Designing a minibinder for a DUF937 protein

A lysine sits among the leucines of this binding site, with a glutamate one helical turn away. The pair adds charge to an otherwise largely greasy surface on our target, a DUF937 domain-containing protein from Saccharibacillus. Nothing here is measured in the lab: every structure and every effect on binding comes from a computer prediction.

The target sequence is: MGFNLGGLGDMLGKLQGSGGQGAGGLGGLSEMLNKLPLGELLQKLPLDQLLNSEFLQQHTPFKSAAEMLQKFGIGGTNANDLQNVPPQELDEKVNANTKFGSMQELLQKGLEFMQQRQGK

The starting binder, 71 residues long, is: NEEEERRRRSRRRNLKDSLVLHTFNVEQAEAYLEAALKKGDKKKVRKLERYIKEEKDIILELYAELLRVSQ

Here is the predicted structure of the unmutated complex.
């Protein structure tokens, strides 16, 4: 079933069996957050879930994404509106208004927050 | 209800399985890309780079869906 499954099946079995960390969990997304251009991440990820109000209240001075956008001087009221902002500007705003050094660092913490709430 | 939770767990499992497969595809293609770069095979390099980009786009979309299903 599929290409050259004899060798591939052995490889996948070894990869899954030997790795506690893996692409099948959200750890692979953490790796991608560090390696992909921020603009691509902003376009495809559900930012309203990663930067939810509960996370923002616990880790930033903001009560919501809408408040964060307003403080940043960015139009819109939804975290997904961040995808319309130049990534360098977002990094500057995040660094200036939160304890995080960049937008990618903020997203990493948001992902970590979601993982803790889901037991992974 | 229990059926909804069962469907959500199944979908989450399927997404994770797809992530494993596509991640493996990228890793294999990156090895082939390294070999093509050493040989100076510019046509193969471009094909592999396009393939790797397409697979990474799929992986990112799978993660986005996994986040949505996780709520």
């Amino acid at each position: 079933m599929g290409f050259n499954l004899g060798g591939l099946g052995d490889m996948l079995g070894k990869l899954q069996g030997s790795g506690g960390q893996g692409a099948g969990g959200l750890g692979g997304l953490s790796e991608m957050l560090n390696k992909l251009p921020l603009g691509e991440l902003l376009q495809k990820l559900p930012l309203d879930q990663l930067l939810n109000s509960e996370f923002l209240q616990q880790h930033t001075p903001f009560k919501s994404a809408a408040e964060m956008l307003q403080k940043f001087g960015i139009g819109g009221t939804n975290a997904n509106d961040l995808q319309n902002v130049p990534p360098q500007e977002l990094d500057e705003k995040v660094n200036a208004n939160t304890k995080f050094g960049s937008m990618q660092e903020l997203l990493q913490k948001g992902l970590e927050f979601m993982q803790q709430r889901q037991g992974k | 209800n229990e059926e909804e939770e069962r469907r959500r767990r199944s979908r989450r499992r399927n997404l994770k399985d797809s992530l494993v497969l596509h991640t493996f595809n990228v890793e294999q293609a990156e090895a082939y890309l390294e070999a093509a770069l050493k040989k100076g095979d510019k046509k193969k390099v471009r094909k592999l780079e396009r393939y790797i980009k397409e697979e990474k786009d799929i992986i990112l979309e799978l993660y986005a869906e996994l986040l949505r299903v996780s709520q």

That lysine is the target's K44, and the glutamate is E40. The binder has two helices, and the second makes most of the starting contacts, laying I59, L60, Y63 and L67 against target residues such as L26, M32, L36 and P46. Each mutant is made from the best design so far and compared with it.

What does I59->S do in the binder's second helix? It is predicted to weaken binding sharply, and the substitution is dropped. The binder's I59 rests against the target's M32, a pairing of two nonpolar side chains. With serine there, the binder has no reliable placement on the target. Serine is short and polar, so it probably leaves the methionine uncovered.

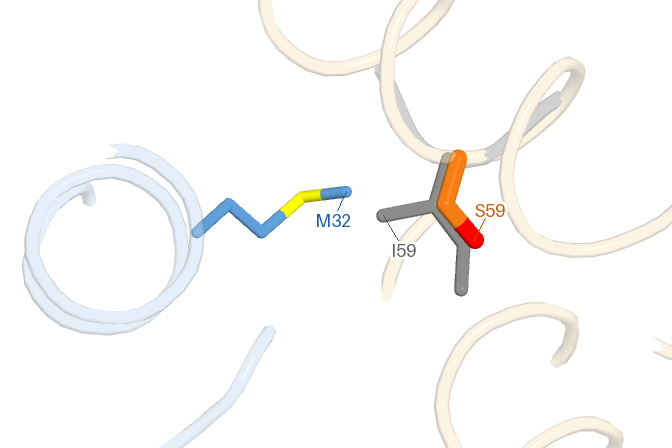
I59->S beside target M32, with the mutant laid onto the earlier pose, the old side chain in gray, the new one in orange and the target in blue. Here and below, any dashes link polar atoms that lie close in one sampled model; the text counts only contacts that most of the models share.

How does L67->I fare, near the end of the same helix? This swap is predicted to strengthen binding, and the mutant becomes the best design so far. Leucine touches the target's L26, L29, P46, L50 and M114. Isoleucine keeps P46, L50 and M114, lets go of L26 and L29, and picks up Q49. The two side chains are equally large and similarly greasy, but isoleucine branches closer to the backbone, so the gain plausibly comes from shape.

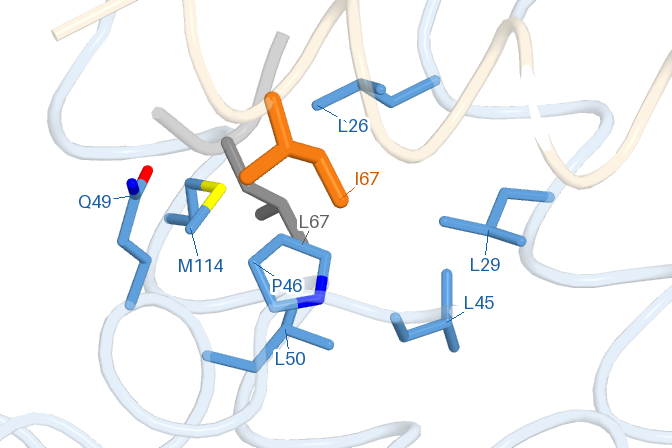
L67->I among target L26, L29, P46, Q49, L50 and M114.

What about D17->L, in the binder's first helix? Predicted binding falls steeply, so the aspartate stays. D17 has no lasting contact with the target, yet with leucine in its place the complex can no longer be modelled with confidence. The contacts do not explain this loss.

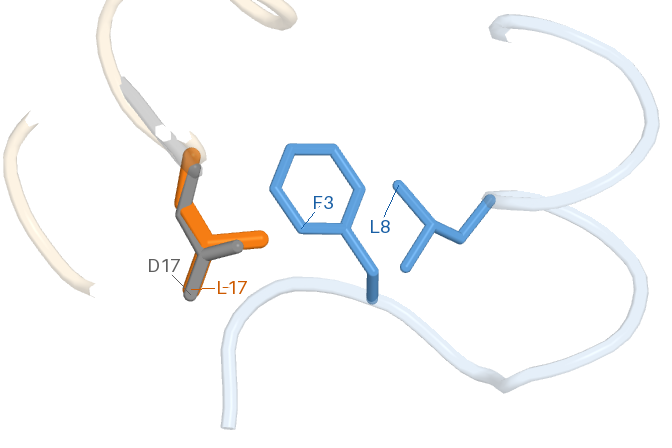
D17->L near target F3 and L8, with the mutant laid onto the earlier pose.

Does D57->E change anything? It is predicted to leave binding about where it was, and it is not kept. The binder's D57 forms a salt bridge with the target's K44, but also lies close to the negative charge of E40. The longer glutamate loses the salt bridge and remains near E40. Meanwhile the binder shifts, bringing its V20, Y32 and I67 against the target's L15, F3 and L26, respectively. Those new contacts may make up for the lost bridge.

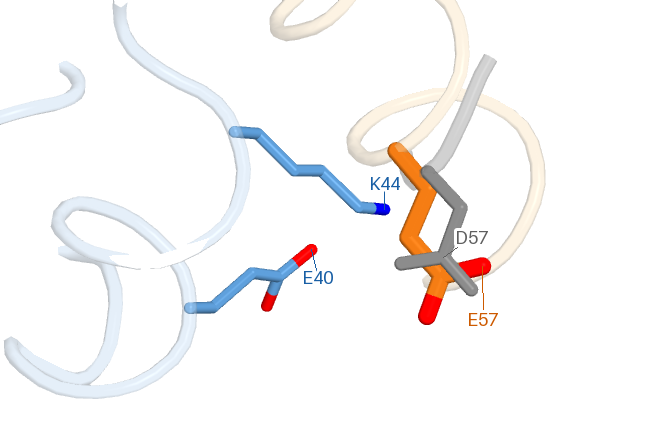
D57->E beside target E40 and K44.

What happens with L19->Y, in the first helix? The mutant is predicted to bind much more weakly and is set aside. The binder's L19 only grazes the target's A23, and the tyrosine version finds no dependable position on the target. One possibility is that a large, rigid ring does not fit beside this glycine-rich stretch of the target.

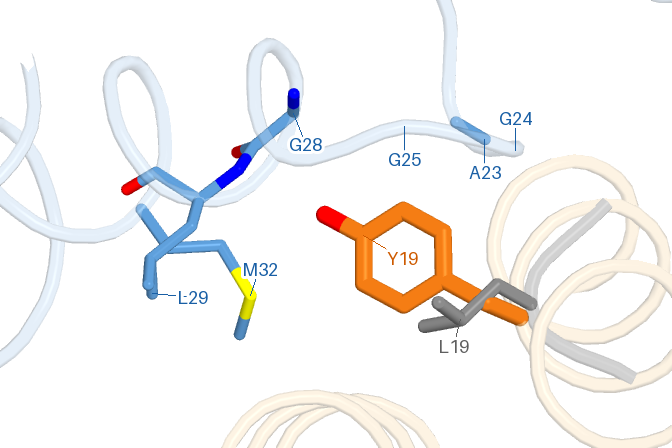
L19->Y near target A23, G24, G25, G28, L29 and M32, with the mutant laid onto the earlier pose.

And I67->H, back in the second helix? A large drop in binding is predicted, so isoleucine remains. I67 nestles among the target's P46, Q49, L50 and M114, whereas histidine leaves the binder's placement uncertain. Both leucine and isoleucine can occupy this mostly nonpolar patch. A flat, polar ring probably suits it poorly, because its nitrogens need hydrogen-bond partners when buried.

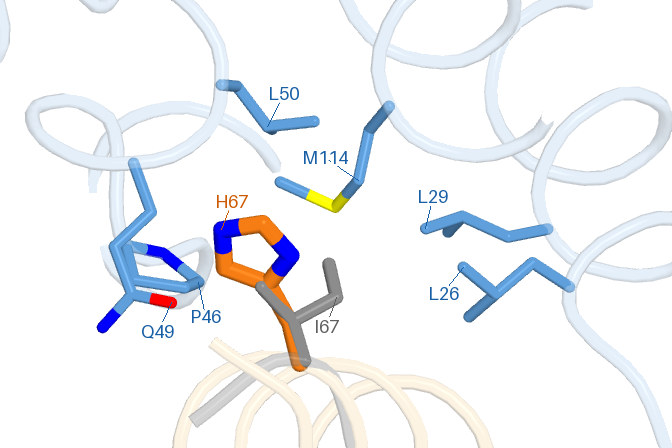
I67->H among target L26, L29, P46, Q49, L50 and M114, with the mutant laid onto the earlier pose.

What does D57->S do beside the target's charged pair? Predicted binding improves, and S57 joins I67 in the best design so far. Serine trades aspartate's salt bridge with the target's K44 for a hydrogen bond to the same lysine, and it puts no negative charge next to E40. The binder also shifts, so that its K56 meets the target's L36 and its I67 meets L26. The likely lesson is that a neutral group can engage one member of a charged pair without repelling the other, although the shift may contribute too.

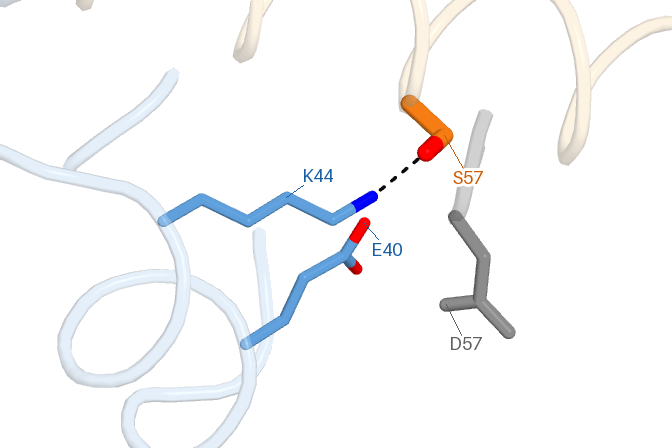
D57->S beside target E40 and K44.

How does the first helix take F24->L? The prediction shows no real change in binding, and phenylalanine is retained. Either side chain at binder position 24 touches the target's L8, and in the mutant the binder's L66 also reaches the target's G24. The contact with L8 apparently does not need an aromatic ring.

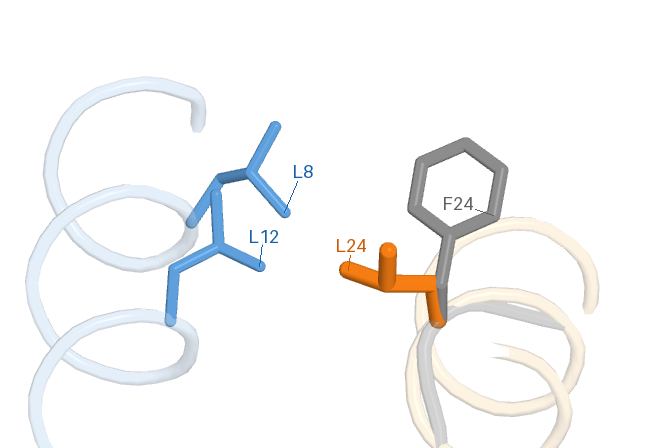
F24->L near target L8 and L12, with the old binder laid onto the new pose.

What comes of S57->H? It is predicted to weaken binding, so serine keeps its place. The binder's S57 hydrogen-bonds to the target's K44, while histidine bonds to E40 instead. Since aspartate, glutamate and histidine all do less well than serine here, the position seems to prefer a side chain that is small, uncharged and able to reach the lysine.

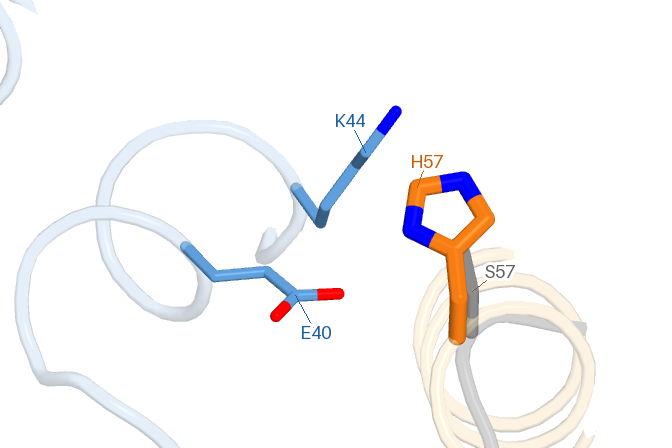
S57->H beside target E40 and K44.

Does F24->Y make a difference? Binding is predicted to stay much the same, and the substitution is not carried forward. The binder's F24 touches the target's L8, but tyrosine, with its added hydroxyl, holds no consistent contact with the target. Taken with the leucine result, this suggests that position 24 contributes little at this stage.

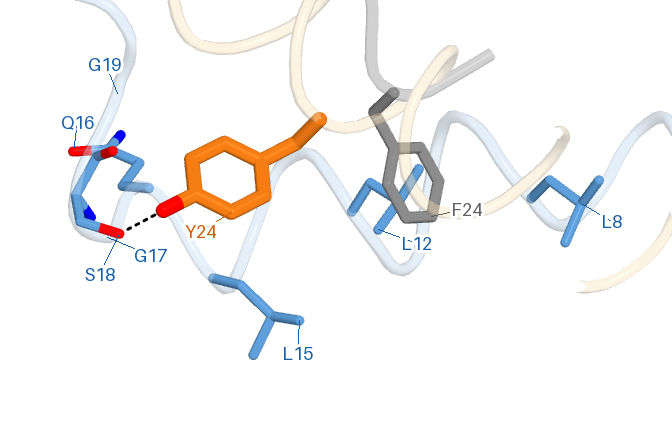
F24->Y near target L8, L12, L15 and the stretch from Q16 to G19.

What about L60->I, in the heart of the interface? Stronger binding is predicted, and this mutant takes over as the best design so far. Leucine contacts the target's L36, E40, L41, K44 and L45. Isoleucine keeps these except for L45, and adds P37. The binder's K56 also gains a hydrogen bond to the backbone of target K35, while its Y63 loses a contact with target L26 and a hydrogen bond to the backbone of G28. Moving the branch point seems to reseat the helix slightly, with gains that outweigh the losses.

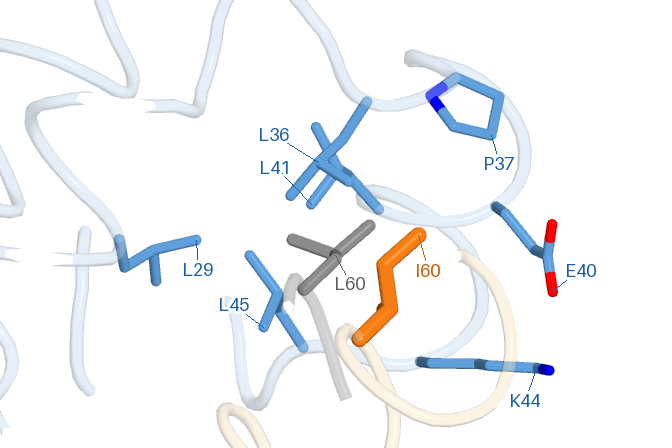
L60->I among target L29, L36, P37, E40, L41, K44 and L45.

How do K16->E and L66->W fare together? The pair is predicted to strengthen binding, and both substitutions are carried forward. At binder position 16, lysine touches the target's G24 and glutamate touches G25. At position 66, leucine lies against the target's G25 and L26, whereas tryptophan keeps L26 and spreads across L111, M114, Q115 and Q118. The binder's R12, F24 and E27 also gain contacts with target Q118, G7 and M11, respectively. A broad ring covering more of the target is an appealing explanation, but neither substitution is tested alone, so neither can take the credit.

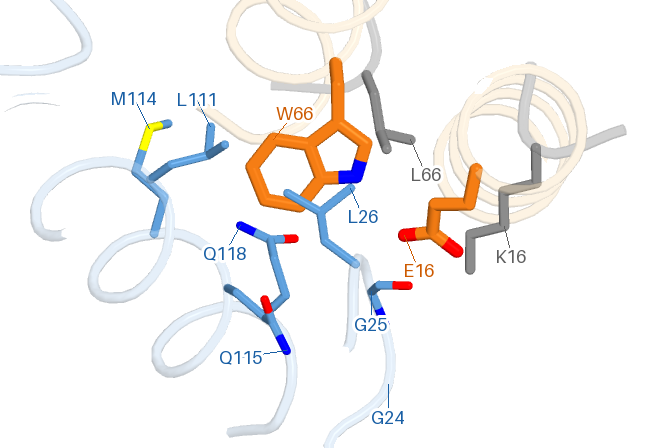
K16->E and L66->W with target G24, G25, L26, L111, M114, Q115 and Q118.

What does A29->G do in the binder's first helix? Predicted binding hardly moves, and alanine stays. Neither residue makes a lasting contact with the target, though the mutant loses the contact between binder Y32 and target F3. Glycine generally makes a helix less stable, but no clear cost shows up here.

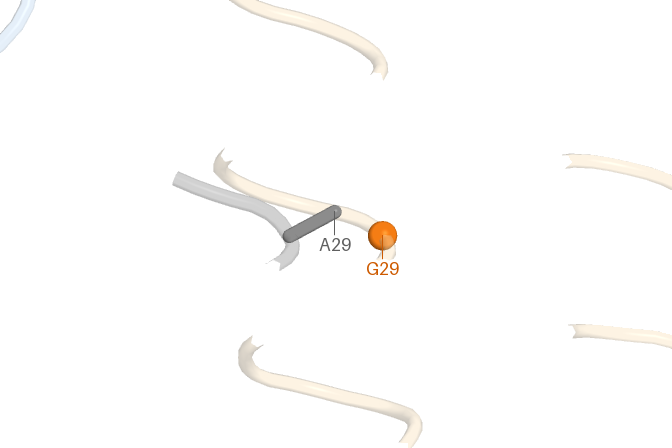
A29->G, with no target residue close enough to be drawn.

And Y32->D, a turn further along? This too is predicted to have little effect on binding, and it is not adopted. The binder's Y32 leans on the target's F3, while aspartate has no steady partner. The contact between binder F24 and target G7 disappears as well. These contacts near the target's N-terminus appear to be dispensable.

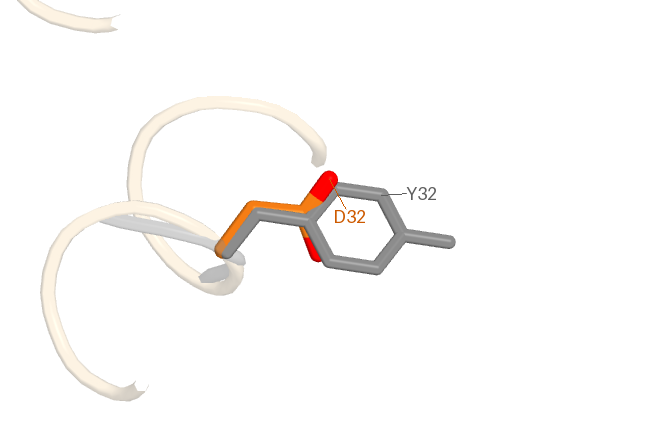
Y32->D, with the old binder laid onto the new pose and no target residue close enough to be drawn.

What happens with Q71->N, at the binder's C-terminus? The predicted binding is essentially unchanged, so glutamine remains. The binder's Q71 both touches the target's Q49 and hydrogen-bonds to it. The shorter asparagine keeps the touch but loses the bond. Elsewhere, binder I67 gains a contact with Q49, and binder Y32 parts from target F3. A hydrogen bond at the end of a chain, where water can readily replace it, is probably worth little.

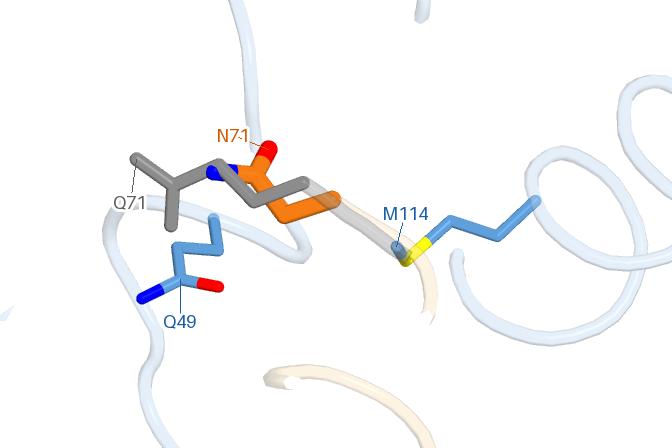
Q71->N near target Q49 and M114.

How does Y63->K fare in the second helix? It is predicted to weaken binding severely and is discarded. By now the binder's Y63 lies against the target's L33, L36 and L111 and hydrogen-bonds to the backbone of L29. With lysine, no trustworthy arrangement of the complex emerges. The substitution probably costs twice, removing a ring that covers leucines and putting a charge among them.

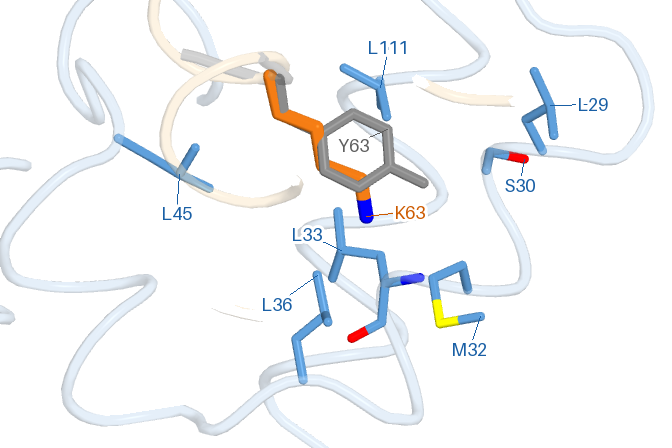
Y63->K among target L29, S30, M32, L33, L36, L45 and L111, with the mutant laid onto the earlier pose.

The best design overall carries K16->E, D57->S, L60->I, L66->W and L67->I. It is predicted to bind far more strongly than the starting design, and its interface is modelled with confidence.

Its sequence is: NEEEERRRRSRRRNLEDSLVLHTFNVEQAEAYLEAALKKGDKKKVRKLERYIKEEKSIIIELYAEWIRVSQ

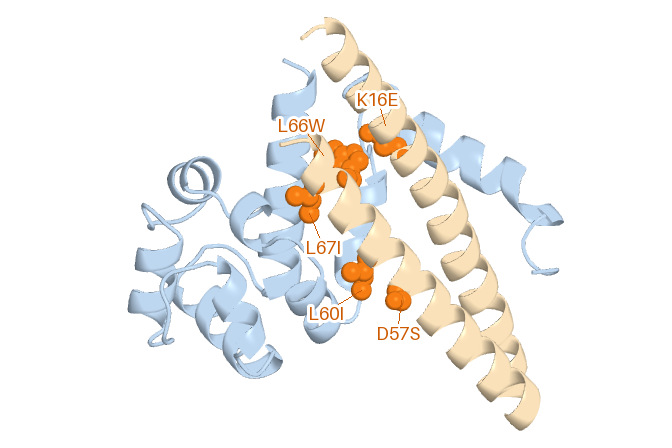
The final complex, with the target in pale blue, the binder in pale orange and the side chains that differ from the start as orange spheres.

The predictions favor a binder whose second helix presents a nonpolar face to this target. That means I59 against the target's M32 and L36, and Y63 against its L33, L36 and L111. Isoleucine is favored over leucine both at binder position 60, near target L36, P37 and L41, and at position 67, near target P46, L50 and M114. Beside the target's E40 and K44, the preferred residue at position 57 is a small, neutral serine, which hydrogen-bonds to both in the final model. W66, lying across the target's L111 to Q118, is favored in company with E16.

The predictions argue against serine at binder position 59, lysine at 63 and histidine at 67, all of which put polar or charged groups on the nonpolar face, and against acids or histidine at 57. They also disfavor leucine at 17 and tyrosine at 19, even though the original residues there make little or no contact. Binder positions 24, 29, 32 and 71 tolerate the substitutions tried, with no clear predicted gain or loss.